The binder covered a patch of a PadR family transcriptional regulator from Actinomycetes, where helices and neighbouring loops and strands presented tyrosine rings among lysine and arginine side chains. All structures and effects on binding described here were computed from modelled interfaces, and none was measured.

Target sequence: MLKMAILGFLRDFPLHGYDLKNRVASLAGHVRPVADGTLYPTIKKLEDAQCLTRRTAPGSVAAPRHMLEITQTGTDQLRRWLRDPEPGFLTDDNKWYVLLAFLHHLENPREQALVLARRREFLDTPAQLFFDEHGAPIPPERLDSPFRKGLMQIHRSTNLTEIDWLDRQIAELNRRAGFTATAKDRA

Starting design, a 63-residue minibinder: GETVRERFVRYLAEARALKHPSPLLISNAQDAIRWYDAGDLIPDFQVDILEGLREDIERLRAQ

Here is the predicted structure of the unmutated complex.
């Protein structure tokens, strides 16, 4: 998750590490807290893997500052992660939202549609959150807690909203993929 | 003179003393101290964080 966010933001444009931290914190705080304060060690790991570089900003005279910049190796790695994410990116909402935030970097509409379809398939599986003393799932209408009922209602409504959006986006991306293939055939 | 760690500690204190303290700025200063003590910050990252903390403190003081 953190490696994807780092490379995803750097694919937009180069950033100082401090600015990158703030952008990652804003995204993760919206999705999850930045309790895993491993940002700079992870930047170092990505640098050691040649996925990003440091370069001096032009015209700096007071003190040298370095910009972080994604490399071609990093761009290729980001594309691989987006195209074929680990299963947890499709099933953990926090990881999914990070992937979704950078899915435009995959660029290929057919590949983007395939990723969205995998998430869509996961959301078709009914969520079972509460179980009785025998381990059987408790249907929402039989929950005796207004807070548990509310949780199930919010969860279902959120999933239905996402499914509707996913269906529209998959249809649009498949339309764009068909147009792009036809144009290349005629060129 | 003042060490890098002493600067991080001073910036944490300055961030806490702002009229309207920023939780993100305070967290950034706390993280810097933790990373420094763990040996996780190369010198270039130490400089980057020091400058970023200083700029944020100055910006927030001007508000």
């Amino acid at each position: 998750m953190l490696k994807m966010a780092i490379l995803g933001f750097l694919r937009d444009f180069p950033l100082h590490g401090y600015d990158l931290k703030n952008r990652v914190a804003s995204l993760a705080g919206h999705v999850r807290p930045v309790a895993d304060g491993t940002l700079y060690p992870t930047i170092k790991k990505l640098e050691d893997a040649q996925c990003l570089t440091r370069r001096t900003a032009p015209g700096s005279v007071a003190a040298p500052r370095h910009m972080l910049e994604i490399t071609q190796t990093g761009t290729d790695q980001l594309r691989r992660w987006l195209r074929d994410p680990e299963p947890g990116f499709l099933t953990d909402d926090n990881k999914w939202y990070v992937l979704l935030a950078f899915l435009h970097h995959l660029e290929n509409p057919r590949e983007q549609a395939l990723v969205l379809a995998r998430r869509r398939e996961f959301l078709d599986t009914p969520a079972q959150l509460f179980f009785d003393e025998h381990g059987a799932p408790i249907p929402p209408e039989r929950l005796d807690s207004p807070f548990r009922k509310g949780l199930m209602q919010i969860h279902r409504s959120t999933n239905l909203t996402e499914i509707d959006w996913l269906d529209r986006q998959i249809a649009e991306l498949n339309r764009r993929a068909g147009f792009t293939a036809t144009a290349k055939d005629r060129a | 003179g003042e060490t890098v760690r002493e600067r991080f500690v001073r910036y944490l204190a300055e961030a806490r003393a702002l009229k309207h303290p920023s939780p993100l700025l305070i967290s950034n200063a706390q993280d810097a101290i933790r990373w420094y003590d763990a040996g996780d910050l190369i010198p270039d990252f130490q400089v980057d964080i020091l400058e970023g903390l200083r700029e944020d403190i100055e910006r927030l003081r001007a508000q």

The binder met the target with its second and third helices and the loop between them. Target Y18 and Y40 were central to this contact, with target K21, R54 and R65 supplying positive charge around them. Each round made substitutions in the running best, initially the starting design, and was compared with it.

## Round 1

F45K replaced a phenylalanine in the binder's third helix that rested against target Y40 and I43. The variant was predicted to bind far worse and was set aside. It could not be placed reliably on the target, so its contacts were unknown. The lysine probably brought an unwelcome positive charge close to target K44 and R54.

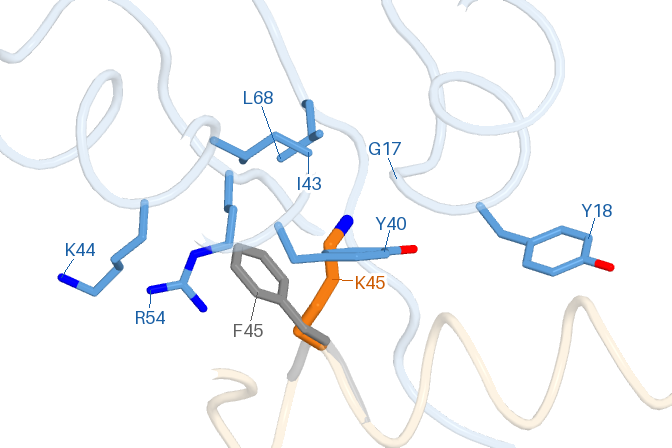
F45K laid onto the earlier design's pose near target Y40, I43, K44 and R54, with the old side chain in gray, the new one in orange and target residues in blue. Each close-up shows one of several predicted models, with close polar atoms joined by dashes; the text follows the consensus of the predictions, so the two can differ.

## Round 2

F45D exchanged the same phenylalanine, with its contacts to target Y40 and I43, for aspartate. This was predicted to strengthen binding, and the variant became the running best. D45 still touched target Y40 and formed a salt bridge with target R54, which binder D44 gave up. Binder I42 also lost contact with target K44, and binder D48 its hydrogen bond to target Y40. Together with the lysine result, this suggested that charge mattered more than bulk at position 45.

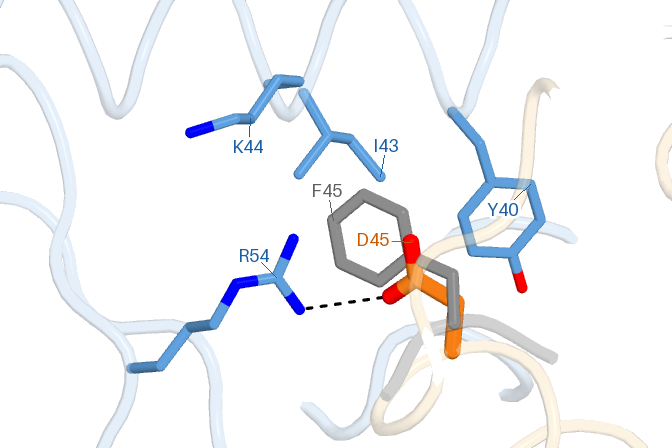
F45D with target Y40, I43, K44 and R54.

## Round 3

G52A added a methyl group to a third-helix glycine that only grazed target Y18 and R65. The variant ranked lower and was not kept. A52 lay against target Y18, while binder D48 lost its contacts with target G17 and engaged target H66, and binder I42 left target R54. Although alanine generally suits helices, even this small addition may have disturbed a close approach to the target.

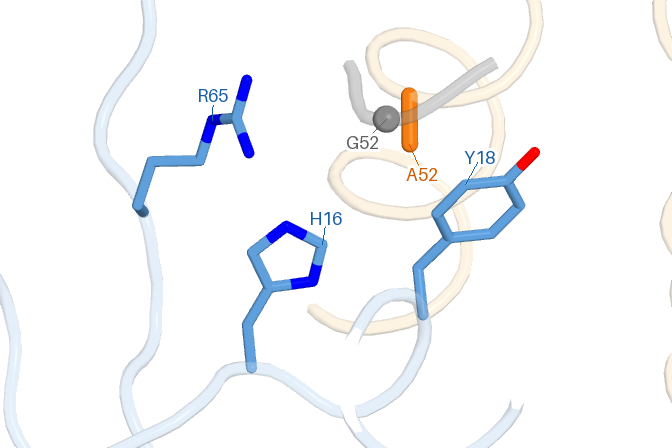
G52A with target H16, Y18 and R65.

## Round 4

W35H + D48Q altered both contacting helices. The second-helix tryptophan had touched target K21, G37, L39 and Y40. The third-helix aspartate had hydrogen-bonded to the backbone of target G17 and Y18 and formed a salt bridge with target R65. The pair came out far behind in the prediction and was dropped.

H35 reached only target G37 and Y40, and Q48 moved to target H16, R65 and the backbone of H66. A carboxylate is well suited to exposed backbone amides at the start of a helix, so losing that fit was a plausible cause, but the smaller ring at position 35 could also have contributed.

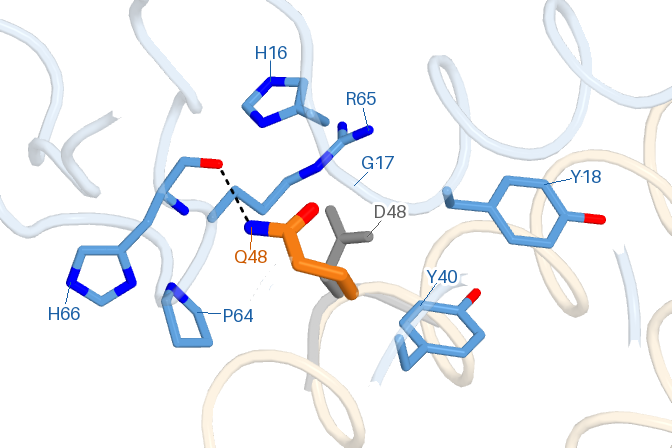
D48Q, one of the paired substitutions, with target H16, G17, Y18, R65 and H66.

## Round 5

I49D + E55S changed a third-helix isoleucine that leaned on target Y40 and a glutamate that paired with target R65. Predicted binding was far weaker, and the running best stood. No dependable binding arrangement emerged. Placing a charge at a hydrophobic contact and removing a salt bridge could each have been costly, and the two effects could not be separated.

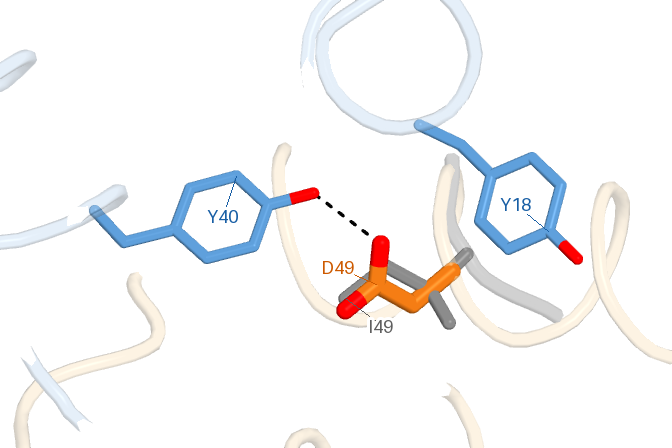
I49D with target Y18 and Y40.

## Round 6

D45E + D48K lengthened the binder aspartate beside target Y40 and R54, and reversed the charge of the one that held target G17, Y18 and R65. This variant ranked far lower and was discarded. Its position on the target was uncertain. Lysine cannot accept hydrogen bonds from backbone amides through its side chain and would be expected to repel target R65, although a cost from the longer E45 could not be excluded.

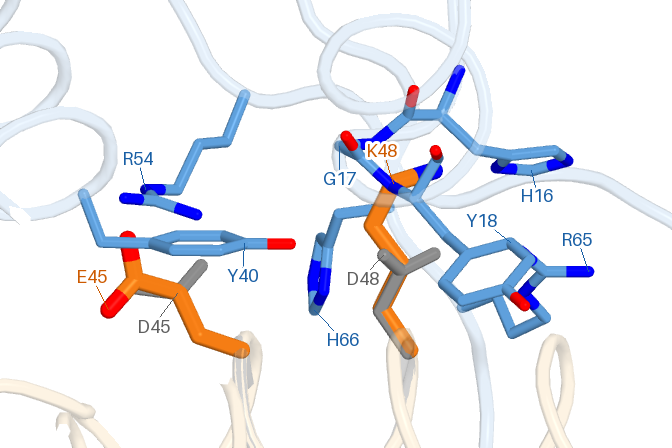
D45E + D48K laid onto the earlier design's pose, with target G17, Y18, Y40, R54 and R65.

## Round 7

W35Y + D40E replaced the binder tryptophan that spanned target K21, G37, L39 and Y40, along with a loop aspartate touching target P41. The design was predicted to bind better, and both substitutions were carried forward. Y35 retained target K21 and Y40, while E40 touched target G37 as well as P41. Binder D48 also settled more closely against target R65. The longer glutamate may have covered ground vacated by the tryptophan, but neither substitution was tested alone.

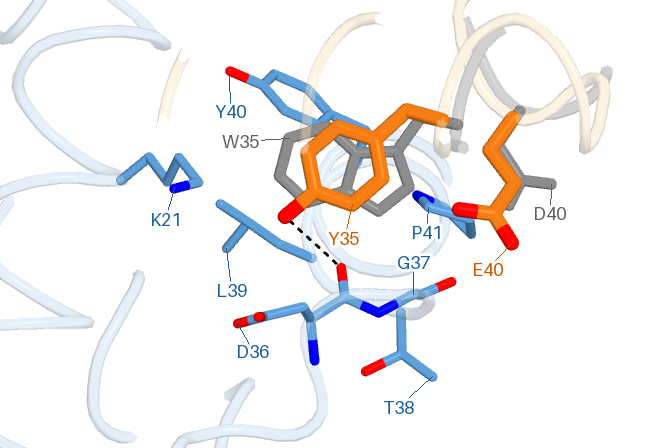
W35Y + D40E with target K21, G37, L39, Y40 and P41.

## Round 8

L41I swapped a binder loop leucine, in contact with target Y40, for its isomer. The substitution was predicted to weaken binding, so leucine stayed. I41 touched the same tyrosine, and the contacts did not explain the difference. Branching nearer the backbone may have suited the loop less well.

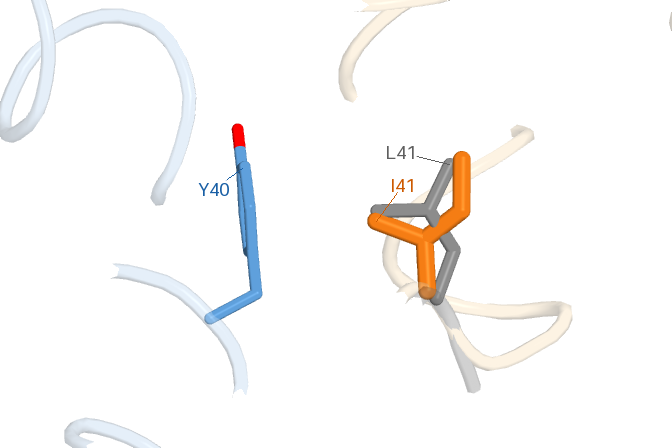
L41I with target Y40.

## Round 9

L25I changed a second-helix leucine that made only glancing contact with target Y18. The two designs ranked about level, and the running best was retained. I25 was just as marginal to that tyrosine, which probably left the target little means of distinguishing the isomers.

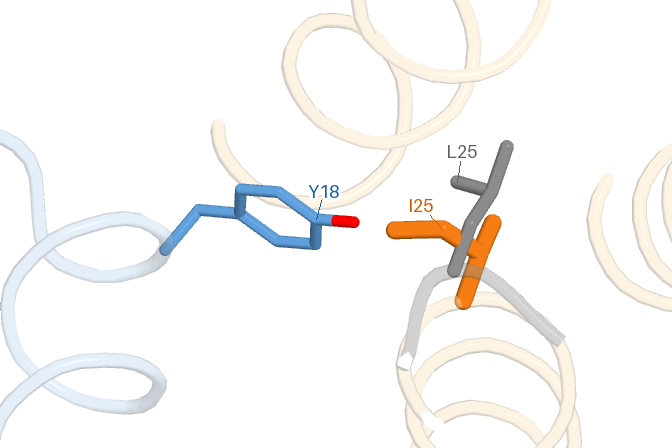
L25I with target Y18.

## Round 10

L24Y put an aromatic ring in place of a second-helix leucine that brushed target N22. Predicted binding was essentially unchanged, and the tyrosine was not adopted. Y24 found no consistent partner on the target, so its extra bulk apparently added nothing at this edge of the interface.

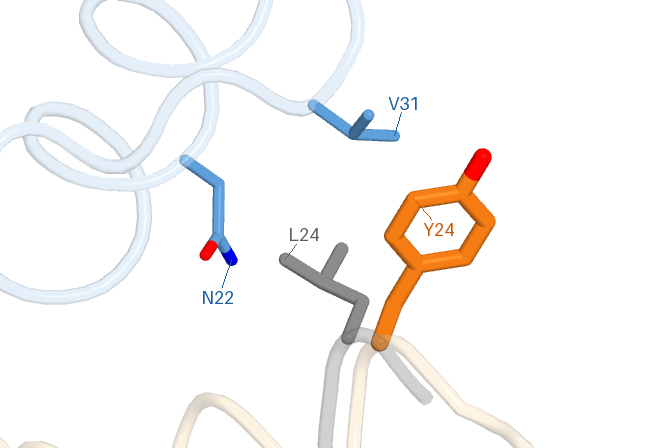
L24Y with target N22 and V31.

## Round 11

D31E + I42F enlarged a second-helix aspartate, which lay against target K21 in a salt bridge, and a loop isoleucine that touched target R54. The variant was predicted to bind much worse and went no further. E31 kept the salt bridge but not the close packing, and F42 met target K44 instead of R54. Binder E40 lost target P41, and binder D48 gained packing with target Y18 but lost its hydrogen bond to G17 and its packing with R65. These scattered changes suggested that one or both larger side chains had shifted the binder's seating.

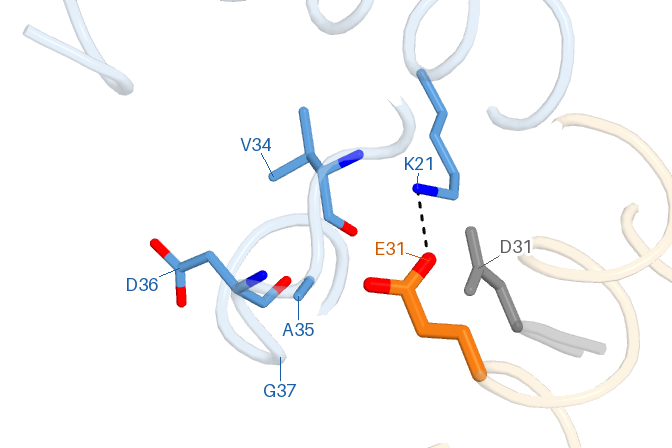
D31E with target K21, V34, A35, D36 and G37.

## Round 12

L24R returned to the binder leucine at the fringe of target N22. The arginine variant came out ahead in the prediction and became the running best. R24 hydrogen-bonded to the backbone of target N22 and to target S26. A flexible polar side chain could apparently use partners that leucine and tyrosine had not engaged.

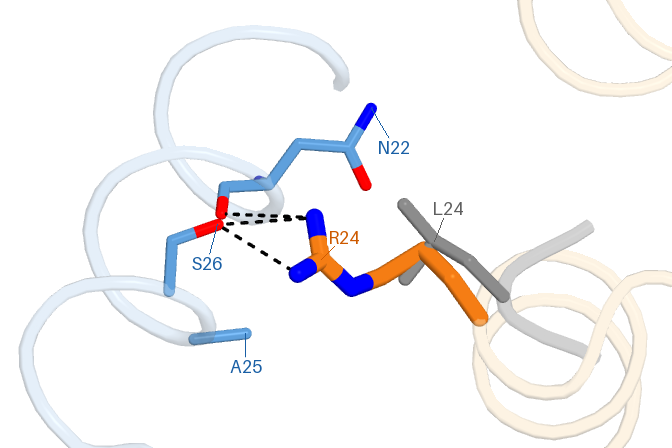
L24R with target N22, A25 and S26.

## Round 13

Y35E + E51A replaced the binder tyrosine lying against target K21 and Y40 and shortened a third-helix glutamate that touched target R65. Together they were predicted to strengthen binding, and both were kept. E35 formed a salt bridge with target K21 while still touching Y40, and A51 remained against target R65. Binder I42 gained contact with target R54, whereas binder R24 lost its hydrogen bond to target S26 and binder N28 its bond to target K21. The new charge pair offered a plausible explanation, though the contribution of A51 was not isolated.

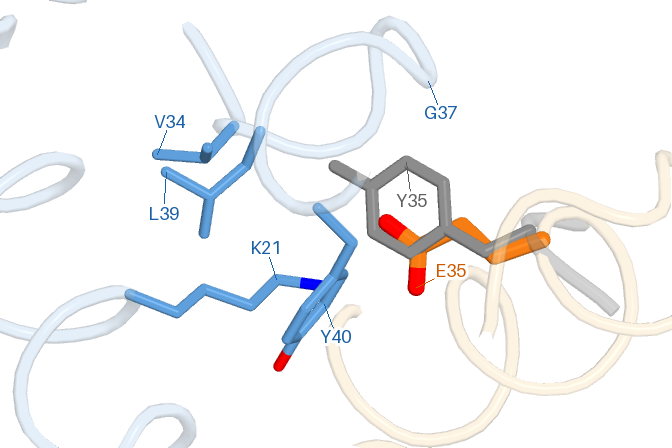
Y35E with target K21, G37, L39 and Y40.

## Round 14

L53I altered a third-helix leucine resting against target Y18. The variant came out about even in the prediction, and leucine was retained. I53 made the same contact, suggesting that either hydrophobic shape could serve there.

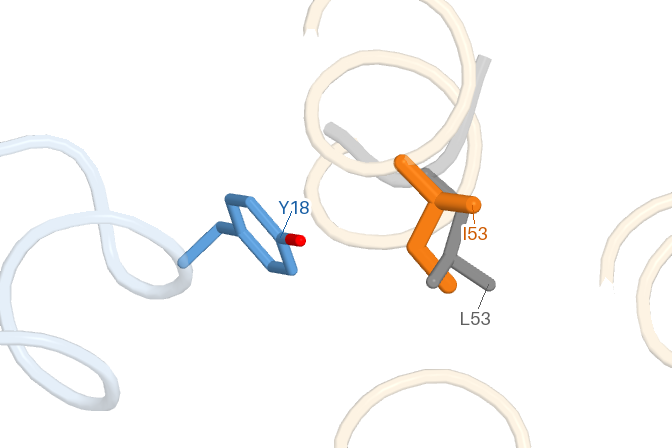
L53I with target Y18.

## Round 15

R24N shortened the binder arginine, which by then only skimmed target N22, A25 and H30. The substitution made no appreciable difference to predicted binding and was not taken up. N24 hydrogen-bonded to target N22, consistent with this position benefiting from a polar group without requiring a positive charge.

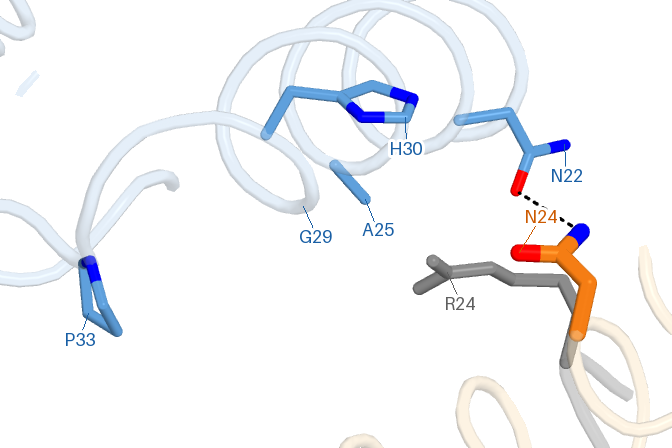
R24N with target N22, A25 and H30.

## The final design and the target's preferences

The best design overall came from round 13 and differed from the start by L24R + W35E + D40E + F45D + E51A. It was predicted to bind far better than the starting design, with a confidently modelled interface.

Final sequence: GETVRERFVRYLAEARALKHPSPRLISNAQDAIREYDAGELIPDDQVDILAGLREDIERLRAQ

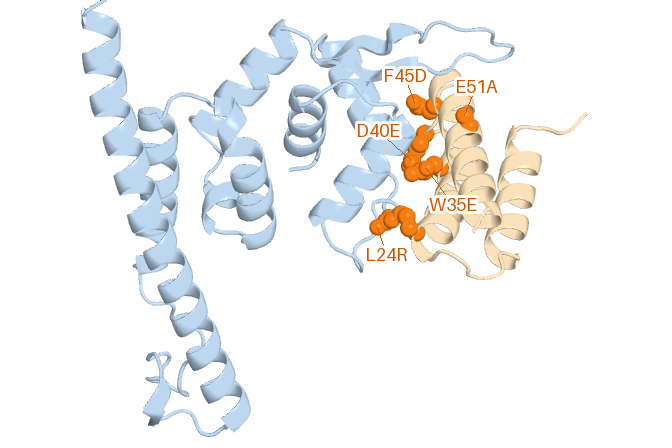
The whole final complex, with the target in pale blue, the binder in pale orange and side chains that differ from the start as orange spheres.

The predictions favored acidic side chains facing the target's basic residues: binder D31 and E35 at target K21, binder D45 at target R54, and binder D48 and E55 at target R65. D48 also held the backbone of target G17 and Y18, and both variants that replaced it ranked far lower, though each carried another substitution.

Around the tyrosines, the favored design kept hydrophobic binder L41 and I49 against target Y40, and binder leucine at position 53, where isoleucine served equally, against target Y18. Binder N28 and D56 hydrogen-bonded to target Y18 but were never varied. The predictions also favored glycine over alanine at binder position 52 and a polar side chain at position 24. They argued against lysine at position 45 and isoleucine at position 41 and, on the evidence of paired substitutions only, against removing the acid at 48 or 55, charging position 49, or enlarging positions 31 and 42 together.